Substitutions in a minibinder against a Chloroflexota SRPBCC family protein

Target, an SRPBCC family protein from Chloroflexota: MQREQSLRVELEITIDRPVDVVLDFITDISKFTQWAENAVEAVQTSEGPVGVGTTCRIVNRAMGKSLEHEFEVTEFDPGKRYTVRSTSGPFPMMMTYNVEEVGHGAKLHTVTEAAPGGIMALAAPLMNVKIKKQLESDHKNLKRLLESGQEG

Starting minibinder, 65 residues: GPLTPEERALRDAVDVFESFFRRKHERGEPVEPSEFEAFFTFLLAFVEDEAAAMRAFEDTARRYG

The two are predicted to dock like this:
Amino acid sequence: MQREQSLRVELEITIDRPVDVVLDFITDISKFTQWAENAVEAVQTSEGPVGVGTTCRIVNRAMGKSLEHEFEVTEFDPGKRYTVRSTSGPFPMMMTYNVEEVGHGAKLHTVTEAAPGGIMALAAPLMNVKIKKQLESDHKNLKRLLESGQEG
Amino acid sequence: GPLTPEERALRDAVDVFESFFRRKHERGEPVEPSEFEAFFTFLLAFVEDEAAAMRAFEDTARRYG
């Protein structure tokens, strides 16, 4: 039986800010472009405050082209957990953010899962390396931004 | 001299896709437009040297298109 390869990248960082500050910032999609290096647009497309069923659109730029992704929030537990699942884009993706209190700050545990299909599955090992590297860089930006108090 | 990390990444990406395209041609099957699109999308997302990525895509599409 041939299964589509799935990718799973886990990261864990500590941020010297309260858990509610960290998760509130991450769930405000309008702030995504402040910490995700490749994002040039990020907007909530559904009405109302963030919660299960919230939809958003993210545009990444590469080589002068826009790569559009759409996501839906599938889990939302304020101050604890936030999960989004792709509804449009190159392949299925899901990102889960968990925060927990550690000392006076927060431990953020991020799980990114992807299921590239077709010939993209052939490149899964390379994609895993690239995705992990990009997520590490984005999380460093997030940590720096939140700890500096410039989260706007 | 030795390849930079970026040059090696491009070579690795091209090698993976080119092997698939070559096998399709050996079977007498055309590479589909959607397969070229997936290759291009991957190069855009994976390779930082845009000019090199574009050259690699064009060279590959010429051979297998």
């Amino acid at each position: 039986m041939q299964r589509e390869q799935s990718l799973r990248v886990e990261l864990e960082i500590t941020i010297d800010r309260p858990v509610d500050v960290v998760l509130d910032f991450i769930t405000d999609i309008s702030k995504f472009t402040q910490w995700a290096e490749n994002a040039v647009e990020a907007v909530q497309t559904s009405e109302g405050p963030v919660g299960v069923g919230t939809t958003c659109r993210i545009v990444n730029r590469a080589m002068g082209k826009s790569l559009e992704h759409e996501f839906e929030v599938t889990e939302f537990d304020p101050g604890k957990r936030y999960t989004v699942r792709s509804t449009s884009g190159p392949f299925p993706m899901m990102m889960t953010y968990n925060v927990e209190e550690v000392g006076h700050g927060a431990k953020l545990h991020t799980v990114t899962e992807a299921a590239p299909g077709g010939i993209m599955a052939l490149a899964a090992p390379l994609m895993n390396v690239k995705i992990k590297k990009q997520l590490e860089s984005d999380h460093k930006n997030l940590k720096r931004l939140l700890e500096s108090g410039q989260e706007g | 001299g030795p390849l930079t990390p970026e040059e090696r990444a491009l070579r690795d990406a091209v090698d993976v896709f080119e092997s698939f395209f070559r096998r399709k041609h050996e079977r007498g099957e055309p590479v589909e437009p959607s397969e070229f699109e997936a290759f291009f999308t991957f190069l855009l997302a994976f390779v930082e040297d845009e000019a090199a990525a574009m050259r690699a895509f064009e060279d590959t599409a010429r051979r297998y298109g």

The site had two sides. A largely hydrophobic helical stretch of the target, from Ile119 to Lys130, met binder helices 1 and 2, while target loop residue Met63 and strand residue Lys65 lay against binder helices 2 and 3. All structures and substitution effects were inferred from computational predictions, and none was measured. Each trial was compared with its parent, the best design up to that point.

Trial 1. A13G with F40W was predicted to be neutral, and the starting design remained the parent. Binder position 13, in helix 1, only grazed target Leu126 either way. In helix 2, Trp40 gave up the contact Phe40 had made with target Lys65. Other contacts also changed, and new salt bridges from binder Glu6 to target Lys130 and Lys133 may have offset the lost packing.

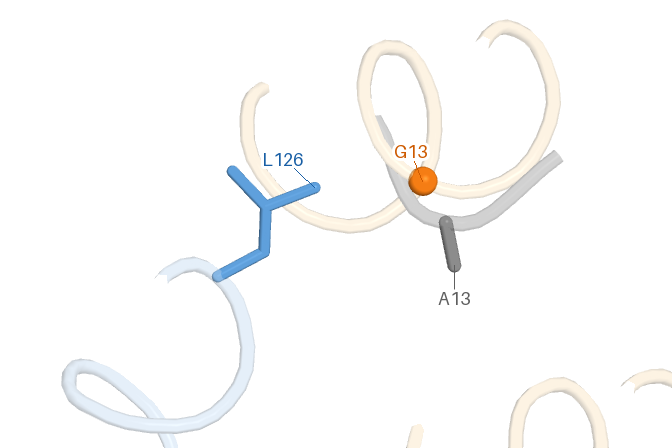
A13G near target Leu126, with the old binder laid onto the new pose, the old side chain in gray, the new in orange and the target in blue. Dashes in these pictures mark polar contacts in a single prediction; the description keeps to bonds found in a majority of the models.

Trial 2. A45M was predicted to be beneficial and was carried forward. Ala45, in binder helix 2, had scarcely reached target Lys130, whereas methionine lay against target Leu67, Pro90 and Phe91. Its long, flexible side chain probably covered a hydrophobic patch beyond the reach of alanine. Binder Phe46 also traded target Leu126 for Met127 and Ile131.

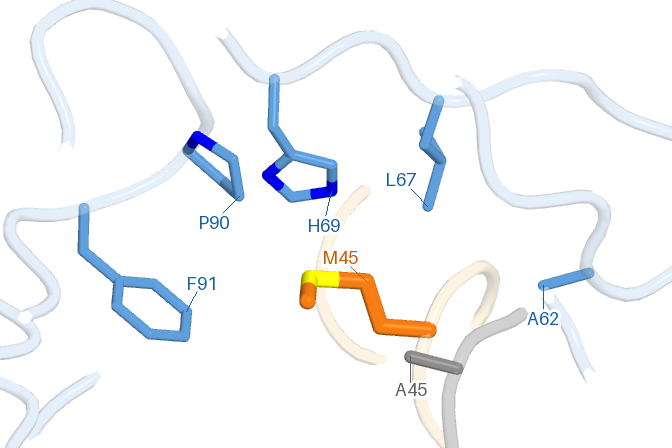
A45M with target Ala62, Leu67, His69, Pro90 and Phe91.

Trial 3. With F20L and L43V, predicted binding was much weaker, so the parent stayed. Phe20 in binder helix 1 had rested on target Ile119 and Leu122, and Leu43 in helix 2 had brushed target Met63. The variant could not be placed reliably, leaving no contacts to explain the loss.

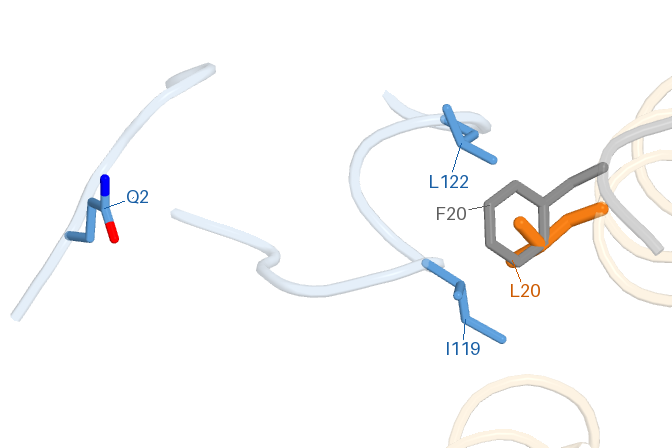
F20L with target Gln2, Ile119 and Leu122.

Trial 4. F20A with L44A was computed to be highly favorable, and both joined Met45 in the parent. Binder Phe20 had covered target Ile119 and Leu122, and Leu44 in helix 2 had met target Met63, Lys65 and Leu67; the alanines made only glancing contacts. Binder Met45 lost target Leu67, but binder Phe40 and Leu43 settled on target Met63, and binder Glu50 on target Ala62. Removing bulk may have let these neighbors seat better, though neither substitution was tested alone.

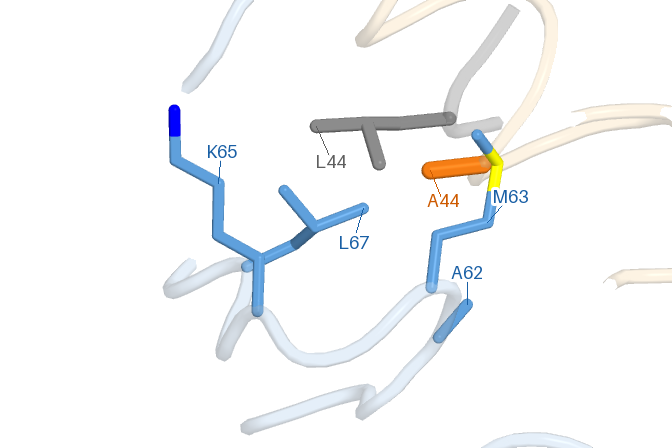
L44A with target Ala62, Met63, Lys65 and Leu67.

Trial 5. F46M was predicted to be harmful and was dropped. Phe46, in binder helix 2, had contacted target Met127, Lys130 and Ile131, with a backbone hydrogen bond to Lys130. Methionine lost both Ile131 and that bond, suggesting that the rigid ring filled this spot better and helped position the backbone.

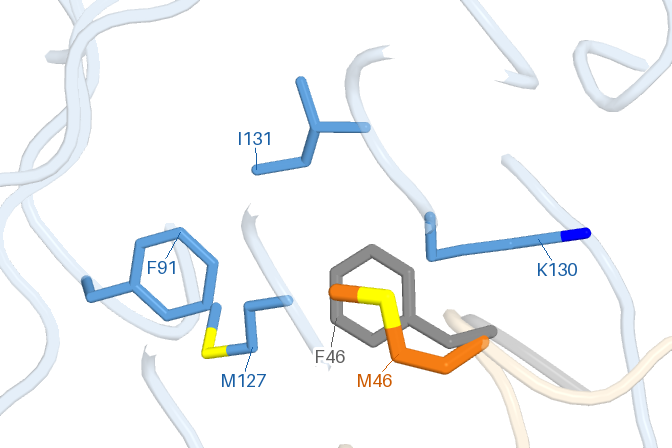
F46M with target Phe91, Met127, Lys130 and Ile131.

Trial 6. V16G and F40Y together were predicted to be strongly deleterious and were not kept. Binder Tyr40 retained the contacts of Phe40 with target Met63 and Lys65. In helix 1, Val16 had sat on target Leu122 and Ala123, but glycine only skimmed Leu122, and binder Asp12 and Phe17 lost packing too. Glycine may have loosened the helix, although a cost from the tyrosine hydroxyl could not be excluded.

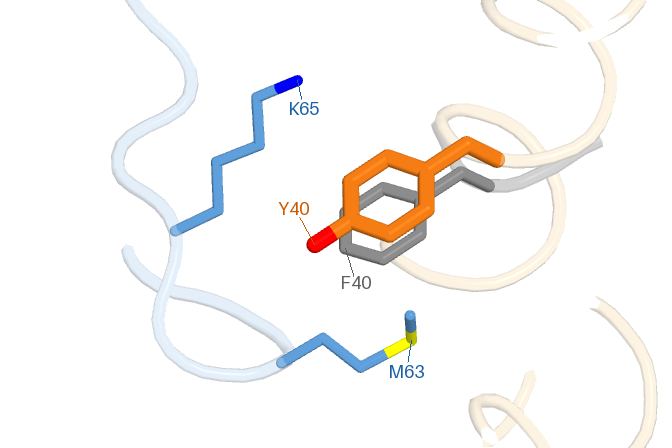
F40Y with target Met63 and Lys65.

Trial 7. F40A alone made predicted binding much weaker, and the parent stood. Alanine lost the hold that binder Phe40 had on target Met63 and Lys65. Binder Leu43 also left target Met63, binder Glu50 left target Ala62, and the parent's salt bridge from binder Glu6 to target Lys130 disappeared. In this parent, the ring appeared to support packing beyond its own.

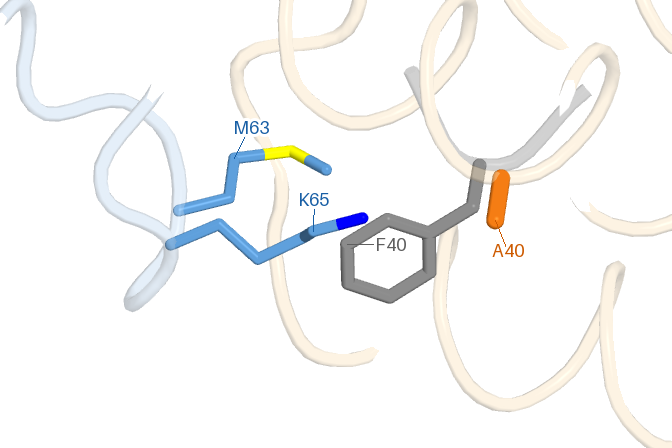
F40A with target Met63 and Lys65.

Trial 8. F40V with F42H was computed to be very unfavorable and was discarded. In binder helix 2, Phe40 had engaged target Met63 and Lys65, and Phe42 target Ala123, Leu126 and Met127. No dependable pose emerged. Shrinking one side chain and making the other polar plausibly disturbed both sides of the site.

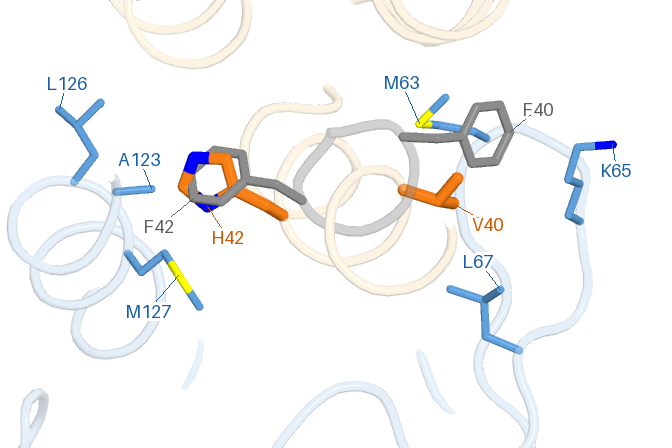
F42H and F40V with target Met63, Lys65, Leu67, Ala123, Leu126 and Met127.

Trial 9. A38D with M45Y was predicted to be very harmful, leaving the parent unchanged. Ala38, in binder helix 2, had only brushed target Ile119 and Met120; aspartate pressed against both and hydrogen-bonded to the Ile119 backbone. Binder Tyr45 kept target Pro90, lost Phe91 and gained Leu67 and His69, hydrogen-bonding to the latter. The binder's Glu6 salt bridge was lost. The new bonds may not have repaid the cost of burying polar groups, but neither substitution was isolated.

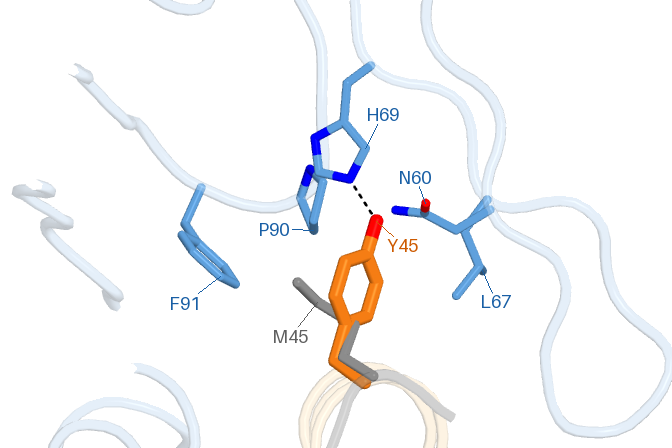
M45Y with target Asn60, Leu67, His69, Pro90 and Phe91.

Trial 10. Predicted binding was far weaker with A53F, which was set aside. Both side chains at this helix 3 position met target Met63, but the pose shifted with phenylalanine. Binder Phe39 and Thr41 gained contacts, while binder Val16 and Phe17 came away from target Ala123, and Phe17 from target Met120 too. The ring was probably too large for the original arrangement.

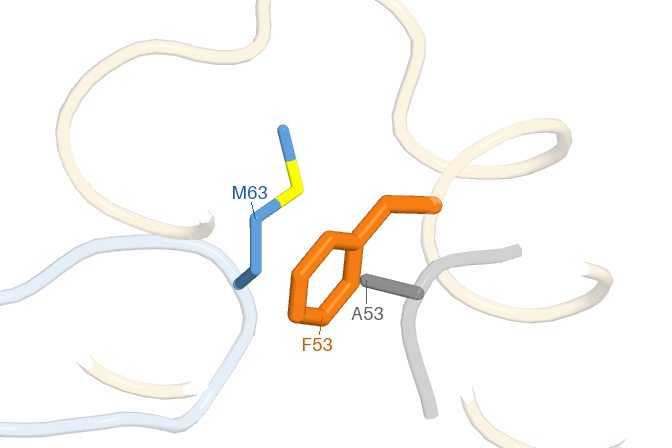
A53F with target Met63.

Trial 11. F42M was predicted to be strongly deleterious, so binder Phe42 stayed. Methionine still reached target Ala123 and Leu126 but no longer Met127. Binder Phe46 gained target Phe91, yet Glu6, Asp12 and Val16 in binder helix 1 all lost contacts. The broad aromatic ring seemed to help seat both helices against the target's helical stretch.

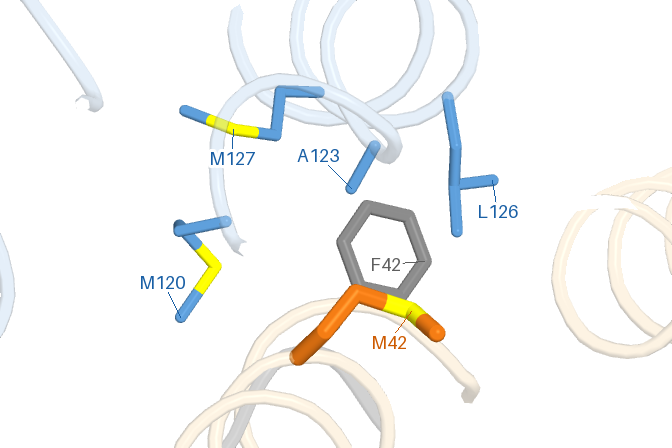
F42M with target Met120, Ala123, Leu126 and Met127.

Trial 12. The pair A38L and A53I was computed to be highly unfavorable and went no further. Binder Ala38 had lain near target Ile119 and Met120, and binder Ala53 against target Met63. Crowding by either larger side chain was plausible, but the modelled pose was too uncertain to show it.

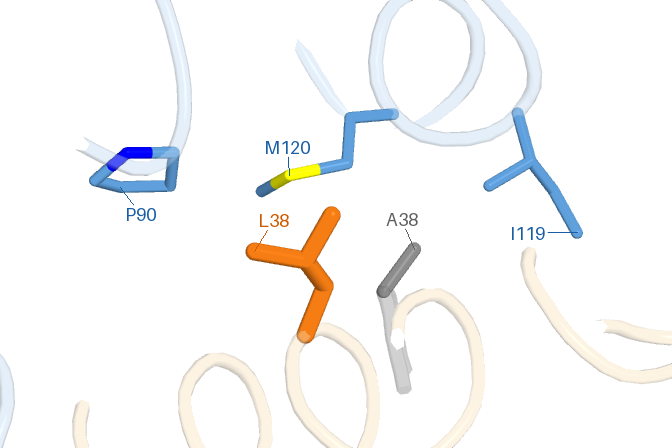
A38L with target Pro90, Ile119 and Met120.

Trial 13. A51E with R63K was predicted to be harmless but offered no gain, and the parent was retained. Neither position in binder helix 3 made lasting contact with the target before or after, which probably explains why even an added charge was tolerated.

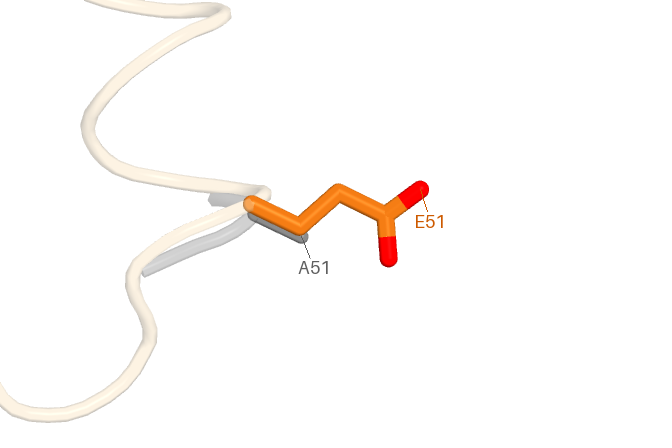
A51E, with no target residue close enough to be drawn.

Trial 14. E50S with A53G weakened predicted binding and was not adopted. In binder helix 3, Ser50 preserved the packing and hydrogen bond that Glu50 had made with target Met63 and its backbone, but lost target Ala62. Binder Gly53 hardly reached Met63, where alanine had fitted against it. Thinner packing on this loop, or a less stable helix, could account for the result.

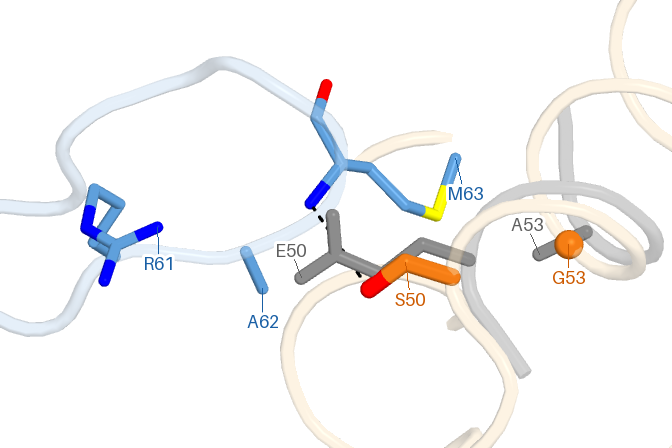
E50S and A53G with target Arg61, Ala62 and Met63.

Trial 15. L43W was predicted to be very harmful and was rejected. Leu43, in binder helix 2, had leaned on target Met63, and the variant had no trustworthy pose. The indole may have been too bulky for a spot shared with binder Phe40, Glu50 and Ala53.

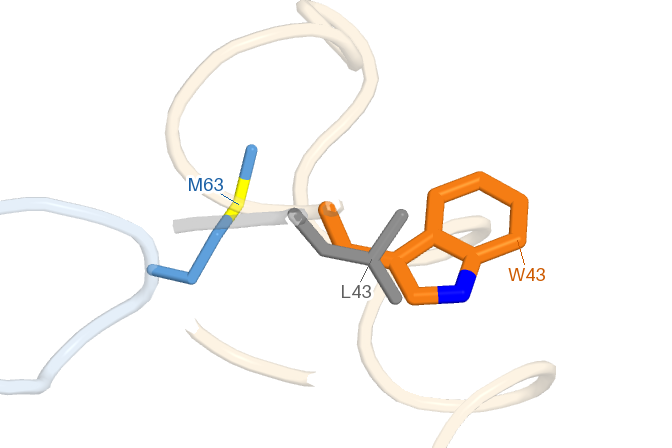
L43W with target Met63.

Trial 16. A38D with A53G was computed to be unfavorable, and the parent held. Binder Asp38 sat more closely on target Ile119 and Met120 than alanine had, while Gly53 largely let go of target Met63. Binder Phe42 exchanged target Leu126 for Met120, and the Glu6 salt bridge to target Lys130 broke. As in trial 14, losing the Ala53 methyl group was a possible cause, though never tested alone.

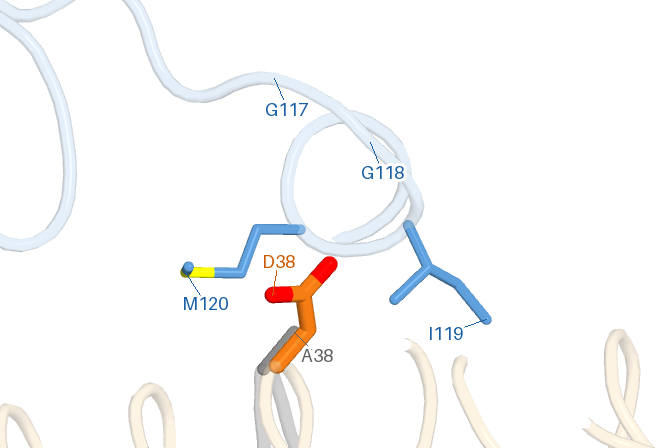
A38D with target Gly117, Gly118, Ile119 and Met120.

Trial 17. With A9F and A38D, predicted binding was stronger, and the variant became the parent. In binder helix 1, Ala9 had only grazed target Lys130, whereas phenylalanine lay against target Leu126 and Lys130, presumably using the lysine's nonpolar stem. Binder Asp38 again firmed up contact with target Ile119 and Met120. Added hydrophobic burial was a reasonable explanation, but the gain belonged to the pair, since neither was tried singly.

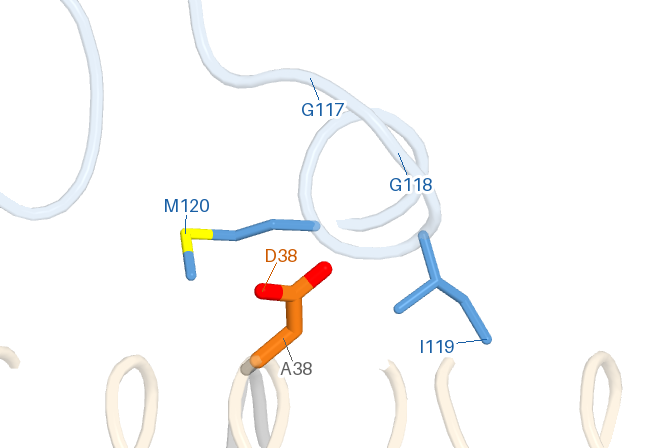
A38D beside target Gly117, Gly118, Ile119 and Met120.

Trial 18. F17I was predicted to be deleterious and was not carried forward. Phe17, in binder helix 1, had spanned target Ile119, Met120 and Ala123, while isoleucine reached only Ile119. Binder Val16 also lost target Ala123, and binder Ala44 lost target Met63. Hydrophobicity without the ring's reach was apparently insufficient.

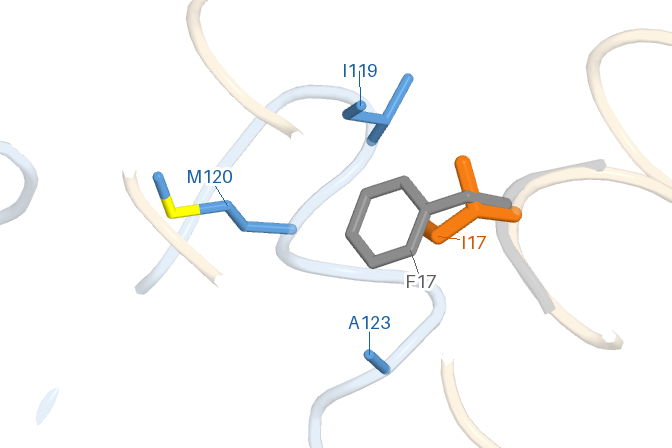
F17I with target Ile119, Met120 and Ala123.

The best design came from trial 17 and carried A9F, F20A, A38D, L44A and A45M. Its predicted binding was much stronger than that of the start, and its interface was modelled with confidence.

Final sequence: GPLTPEERFLRDAVDVFESAFRRKHERGEPVEPSEFEDFFTFLAMFVEDEAAAMRAFEDTARRYG

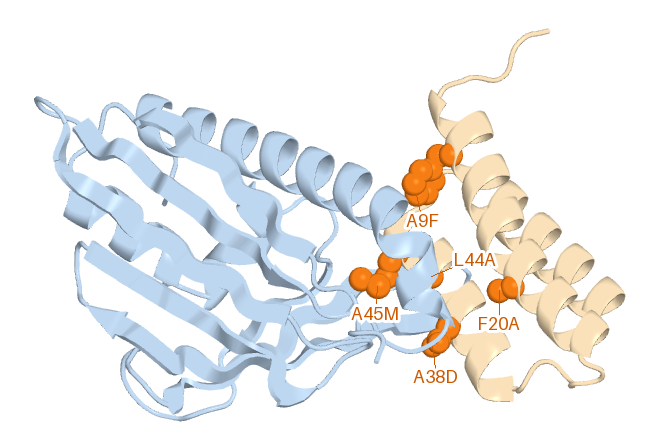
The whole final complex, with the target in pale blue, the binder in pale orange and side chains that differ from the start as orange spheres.

Against the target's helical stretch from Ile119 to Ile131, the predictions favored phenylalanine at binder positions 17, 42 and 46; a nonaromatic hydrophobic replacement was unfavorable at each, most of all at 42. Binder Val16 and Phe9 extended this nonpolar face, and Glu6 paired with target Lys130. Binder Asp38 was favorable only in combination with Phe9. At target Pro90 and Phe91, the predictions preferred the reach of methionine at binder position 45 to alanine.

Around target Met63 and Lys65, they favored a close fit from binder Phe40, Leu43, Glu50 and a small Ala53, along with the joint reduction of position 44 and, across the site, position 20 to alanine. The changes to avoid were bulky rings at binder positions 43 and 53 and a small residue at 40. Glycine at 16 or 53 and tyrosine at 45 also looked unfavorable, although that evidence came only from paired substitutions.